Designing a minibinder against a Chloroflexota methyltransferase

The target is a SAM-dependent methyltransferase from a Chloroflexota bacterium, and the sequence used here may be just one domain of the protein.

Target sequence: MRLPRLPRRLQALLALLPPARSVADVGAGHGALALHLAARHVARVIATEAAPGPYQELRRNLDAWGATQMVEARLGNGLAPLERGEVEGVVAAGMGARSLLKICADAADRDVAWVALQCVQDPELIEPWRKRHGWQTLASCPVHERGHQYLVWLLKVAR

The binder is a helical miniprotein of 76 residues.

Starting sequence: MTEEELLEAYDAIIDSEDATEEEFLEVIEKFKEFYKRTGDVRLFPYVYGLQDIAQDYGNDEAKDLGDAFEEIRANR

Co-folded model of the target and the binder:
Amino acid sequence: MRLPRLPRRLQALLALLPPARSVADVGAGHGALALHLAARHVARVIATEAAPGPYQELRRNLDAWGATQMVEARLGNGLAPLERGEVEGVVAAGMGARSLLKICADAADRDVAWVALQCVQDPELIEPWRKRHGWQTLASCPVHERGHQYLVWLLKVAR
Amino acid sequence: MTEEELLEAYDAIIDSEDATEEEFLEVIEKFKEFYKRTGDVRLFPYVYGLQDIAQDYGNDEAKDLGDAFEEIRANR
């Protein structure tokens, strides 16, 4: 069985990603994006879910796809289950800007090099925050999908 | 329905700009029928892809799609 095709907003997000050996997929859902990261030869993927039910579902899906050697599921909110230096990059998709910006702040504390974001609510909050904290936009892409406009971002974490 | 035919139906609905709720429900029913026949647990990440698109139908229409998705999950 081939991997599920991602919606256009997530395809656009993946297209922005720089090469990386290790990536966290925060709020991984059922694991489709994490599976795509593993298929792109990311050597280590950490997929997180905040609640026990969704976390167990994520684990079952990764096991069913034979992906547990490359994708590690963790229970925790945002980047709480990650340690400093564990991942080069963070991907966070399908979230409102306030949740995304908390992940950005926590990524800085963990020596993360870049964060890729797909925002579904209040995206206008991201650019002012990025400027205030001295982060750089490495890439962004407007995406039209089913009558909605989304923005995906690749941000370089400031020191 | 073969696995490939099911996956082509999935791709078509994911890529569609103008799919109706009825068309989404038809694809969900194909996934239910395929799962009942095969027991293939690899289908559950596809359910996420369908739920992600379903949010475009608004609250009342999304509820019906959500119930259909939960029915697939409940039979796992």

The site on the target takes in the arginine-rich opening stretch from M1 to R9, a patch from H30 to L35, a helix running from E57 to W65, and a loop and its flanking strands around R146. Every structure and outcome here is computed rather than measured, so effects on binding are presumably reasonable guesses. Each round makes one or two replacements in the running best, which at first is the starting design.

Q: I need a binder at least as good as the running best. Does replacing R with A at position 42 clear that bar?

A: No, it is predicted to fall far short. R42, on the binder's third helix, lies against the target's M1, A64 and W65 and makes a backbone hydrogen bond with W65. With alanine, the binder has no reliable placement on the target. Arginine's long stem can cover nonpolar surface, and a lone methyl group probably leaves too much of it bare.

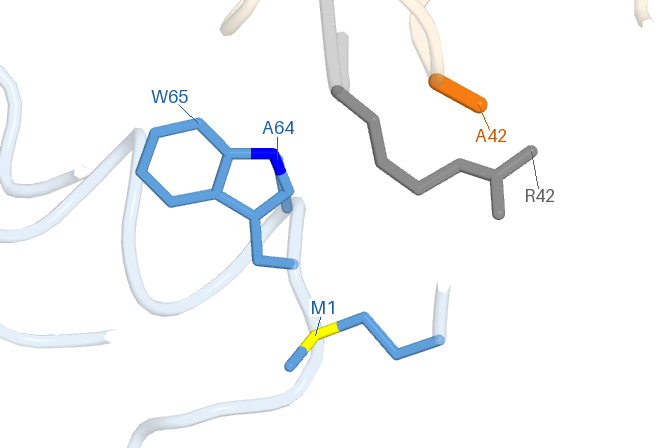
R to A at position 42 near the target's M1, A64 and W65, with the old side chain in gray, the new one in orange and target residues in blue. Throughout, dashed lines are the polar contacts of just the one model drawn; some don't hold up in repeat predictions, and the text doesn't count them.

Q: Does Y to N at position 48 do anything to binding at all?

A: Not really, it is predicted to be neutral. Y48, also on the third helix, rests on the target's H30. Asparagine keeps that contact, hydrogen-bonds to the H30 backbone and reaches the target's A32. Meanwhile the binder's R76 loses its bonds to the target's E57 and N61, so gains and losses may cancel. Tyrosine stays.

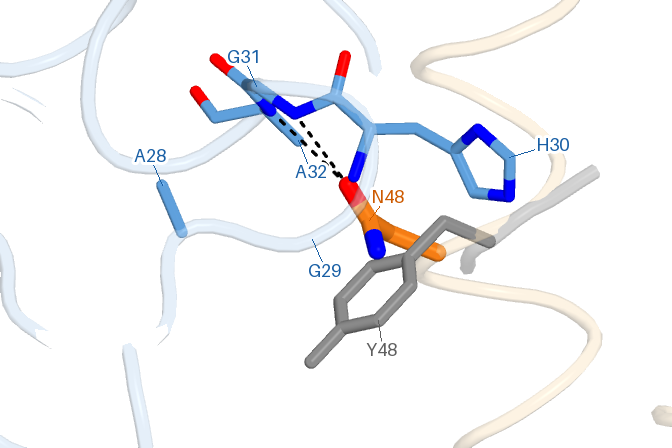
Y to N at position 48, beside the target's H30, G31 and A32.

Q: What does P to L at position 45 do to the interaction with the target?

A: It is predicted to tighten the interaction. Proline at this third-helix position touches the target's N61 and W65. Leucine keeps W65 and extends to P4, H30 and A32. A larger hydrophobic side chain likely fills this largely nonpolar hollow better, and leucine also suits a helix. The replacement joins the running best.

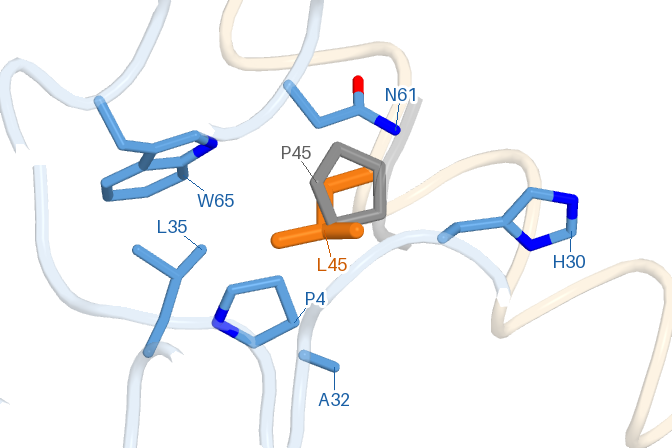
P to L at position 45, among the target's P4, H30, A32, L35, N61 and W65.

Q: Say we engineer E to D at position 17 into the binder. Gain, loss, or no real change in binding?

A: No real change is expected. E17 sits in the loop after the binder's first helix and forms a salt bridge with the target's R8. Aspartate is shorter but makes the same bridge, which suggests that either acid can reach. The running best keeps glutamate.

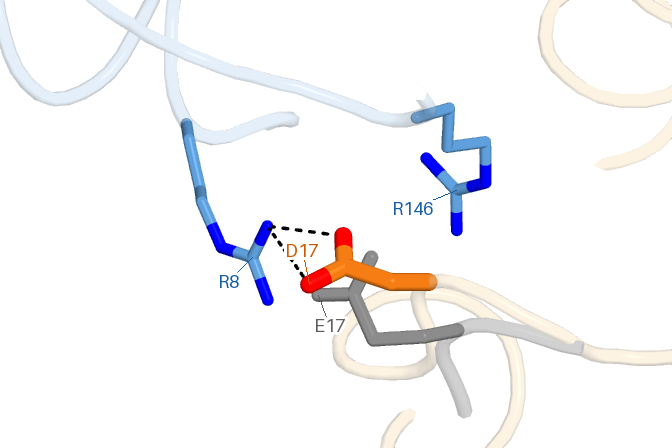
E to D at position 17, with the target's R8 and R146.

Q: Does a variant with F to W at position 44 at least match the running best?

A: Yes, it is predicted to match it. F44, on the third helix, only grazes the target's N61, and tryptophan does the same. The bigger ring apparently finds no extra surface to cover, and it is not carried forward.

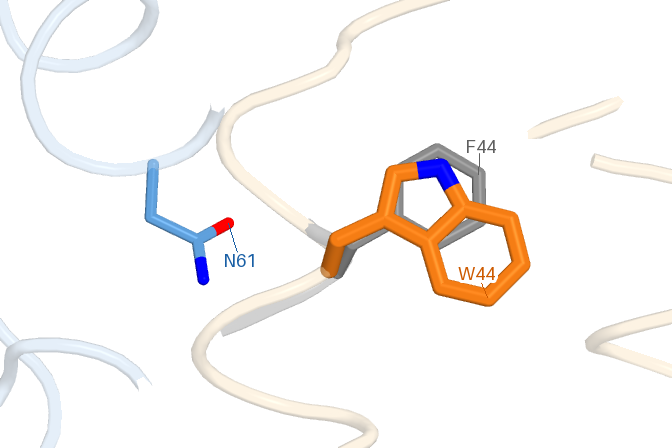
F to W at position 44, near the target's N61.

Q: Do L to K at position 45 and Y to F at position 46, made together, affect binding at all?

A: Yes, they are predicted to weaken it greatly, leaving no trustworthy bound arrangement. In the running best, L45 fills its hollow while Y46 lies against the target's M1, P4 and W65 and hydrogen-bonds to the backbone of R2. Lysine brings a charge into nonpolar surroundings, and phenylalanine lacks tyrosine's hydrogen-bonding hydroxyl. Either could hurt, and this round cannot separate them. Both are dropped.

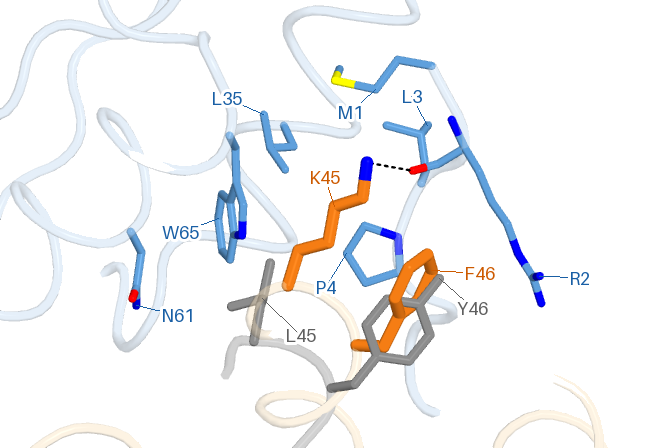
L to K at position 45 and Y to F at position 46, with the target's M1, R2, P4 and W65.

Q: What happens to the interaction with L to K at position 7?

A: The modelled interaction loosens. L7, on the first helix, leans on the target's R2. Lysine still touches R2 and adds the target's M1, but it sets one positive charge beside another. That repulsion plausibly outweighs the added contact, and the replacement is discarded.

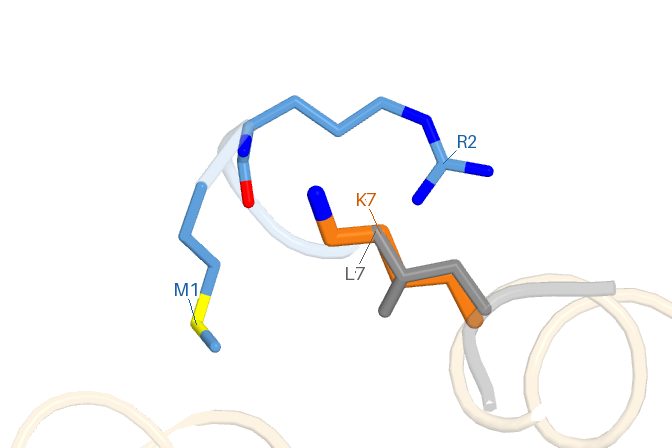
L to K at position 7, next to the target's M1 and R2.

Q: Say we put Y to V at position 46 into the binder. Gain, loss, or no real change?

A: A large predicted loss. Of tyrosine's partners on the target, valine keeps only P4. Contact with M1 and W65 disappears, as does the hydrogen bond to the R2 backbone. Valine seems too short to span the gap between the target's opening stretch and W65, so tyrosine remains.

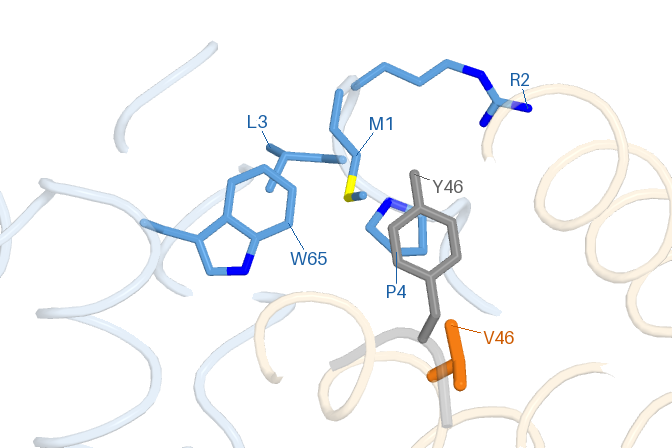
Y to V at position 46, with the target's M1, R2, P4 and W65.

Q: I need to do at least as well as the running best. Does I to P at position 53 manage that?

A: No, it falls far short in the prediction, with no dependable docking of the binder. I53 sits against the target's R146 from within the third helix. Proline cannot donate a backbone hydrogen bond and tends to kink helices, so the damage may come from distorting this helix as much as from losing the contact. Isoleucine stays.

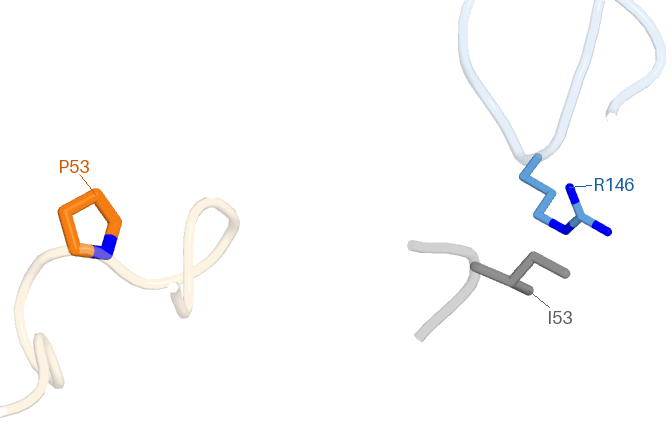
I to P at position 53 near the target's R146, with the variant laid onto the earlier design's pose.

Q: Does Y to H at position 48 make any difference to binding?

A: Not really, the computed effect is neutral. In the current running best, Y48 touches the target's H30 and E57 and hydrogen-bonds to E57. Histidine preserves all of this and adds a hydrogen bond to H30, while the binder's R76 loses its salt bridge to E57. As with asparagine, another polar side chain seems to serve equally well, and the running best is unchanged.

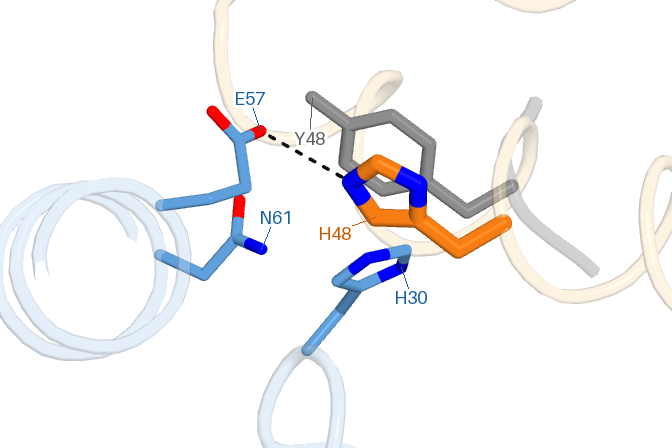
Y to H at position 48, with the target's H30, E57 and N61.

Q: What does Y to I at position 46 do to the interaction?

A: It is predicted to loosen it severely, and no convincing complex emerges. Isoleucine is bigger than valine, but it too lacks the ring and hydroxyl with which tyrosine engages the target's M1, R2, P4 and W65. Being hydrophobic is apparently not enough here, and Y46 is kept.

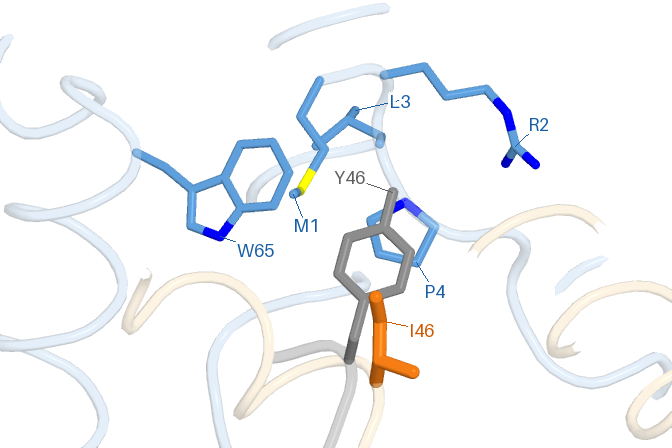
Y to I at position 46, with the target's M1, R2, P4 and W65.

Q: Say we engineer both L to P at position 45 and D to E at position 56. Gain, loss, or no real change?

A: A predicted loss. Proline keeps the target's A32 and W65 and touches L35 and N61, but gives up P4 and H30. Farther along the third helix, D56 only brushes the target's R9, R146 and H148, whereas glutamate rests on R146 and forms a salt bridge with it. Since leucine has already outperformed proline, undoing that replacement is the likely cause, though the glutamate's own effect is unknown. Neither is adopted.

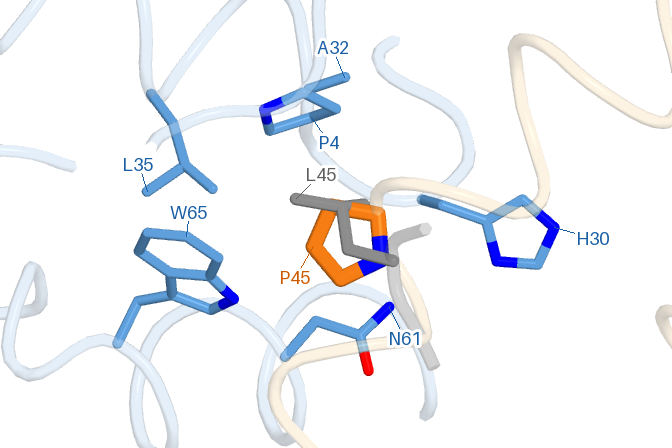
L to P at position 45, among the target's P4, H30, A32, L35, N61 and W65.

Q: Does R to E at position 42 give a binder at least as good as the running best?

A: No, it is predicted to fall far below it, again without a credible placement. Glutamate is shorter than arginine and opposite in charge. Since neutral alanine also fares badly, the shared problem is probably the loss of arginine's fit against the target's M1, A64 and W65. R42 stays.

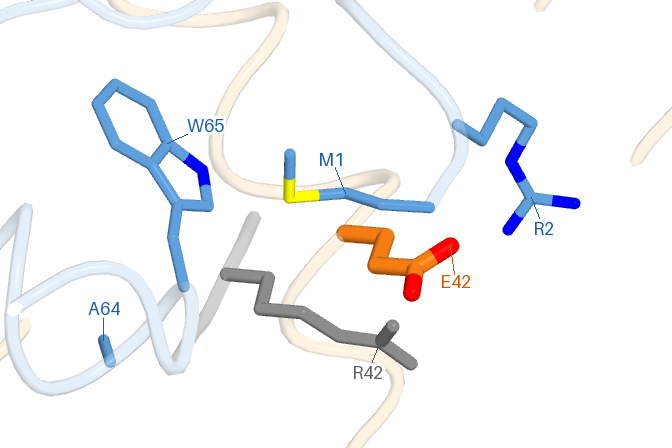
R to E at position 42, with the target's M1, R2, A64 and W65.

Q: Does L to E at position 7 do anything to binding?

A: Yes, it is predicted to strengthen it. Glutamate lies against the target's R2 as leucine does, and also hydrogen-bonds to its backbone. Elsewhere, the binder's E17 picks up contact with the target's R146. Taken with the lysine result, this suggests that the positive surroundings of R2 favor an acidic neighbor. This variant becomes the running best.

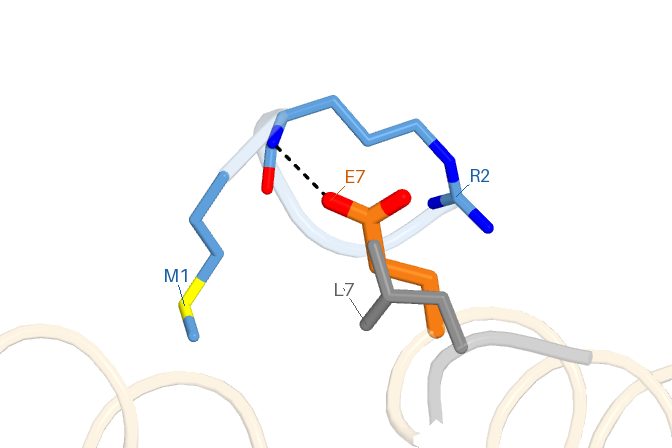
L to E at position 7, next to the target's M1 and R2.

Q: What do I to L at position 14 and E to K at position 70 together do to the interaction?

A: They tighten the modelled interaction. I14, on the first helix, touches the target's R5 and L6 and makes a backbone hydrogen bond with R146. Leucine retains these and reaches the target's P7 too. Position 70, on the fourth helix, has no lasting contact with the target as either residue. Leucine's fit is the more visible explanation, but neither replacement is tested alone, so the credit belongs to the pair. Both are carried forward.

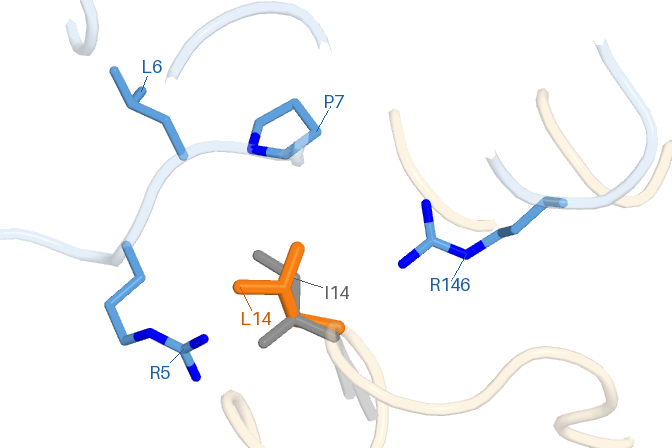
I to L at position 14, with the target's R5, L6, P7 and R146.

Q: Say we engineer L to K at position 45 by itself. Gain, loss, or no real change?

A: A large loss is predicted. Leucine now touches the target's P4, H30, A32, N61 and W65, and lysine holds on to only P4 and W65. The binder's E3 and E7 also lose their hydrogen bonds to the target's backbone. A charged tip probably sits poorly in this hollow, so leucine stays. Lysine could therefore account for the earlier loss alongside Y to F at position 46, which leaves phenylalanine's effect unresolved.

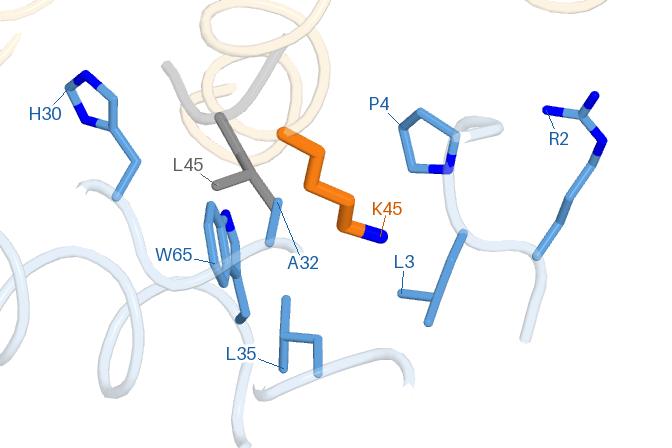
L to K at position 45, with the target's P4, H30, A32, L35 and W65.

The best design overall carries L to E at position 7, I to L at position 14, P to L at position 45 and E to K at position 70. It is predicted to bind far better than the starting design, and its interface is modelled with confidence.

Final sequence: MTEEELEEAYDAILDSEDATEEEFLEVIEKFKEFYKRTGDVRLFLYVYGLQDIAQDYGNDEAKDLGDAFKEIRANR

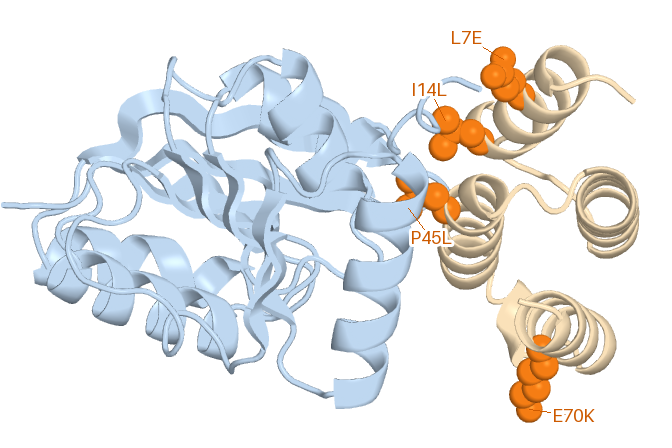
The whole final complex, with the target in pale blue, the binder in pale orange and the side chains that differ from the start as orange spheres.

The predictions favor a binder whose third helix fits closely around the target's M1, P4 and W65. That means a long arginine at position 42, a hydrophobic leucine at 45 and a tyrosine at 46 that reaches the target's R2 backbone. They also favor acids facing the target's arginines. In the final model, the binder's E7 pairs with R2, D11 with R2 and R5, D15 with R5, E17 with R8, and D56 with R9 and R146. Leucine at 14, favored in combination with lysine at 70, covers the target's R5 to P7.

Position 17 accepts either acid, 44 either phenylalanine or tryptophan, and 48 several polar side chains, all without predicted gain. The replacements the predictions argue against are lysine at 7, alanine or glutamate at 42, lysine or proline at 45, valine or isoleucine at 46, and proline at 53, within the helix that carries so much of the interface.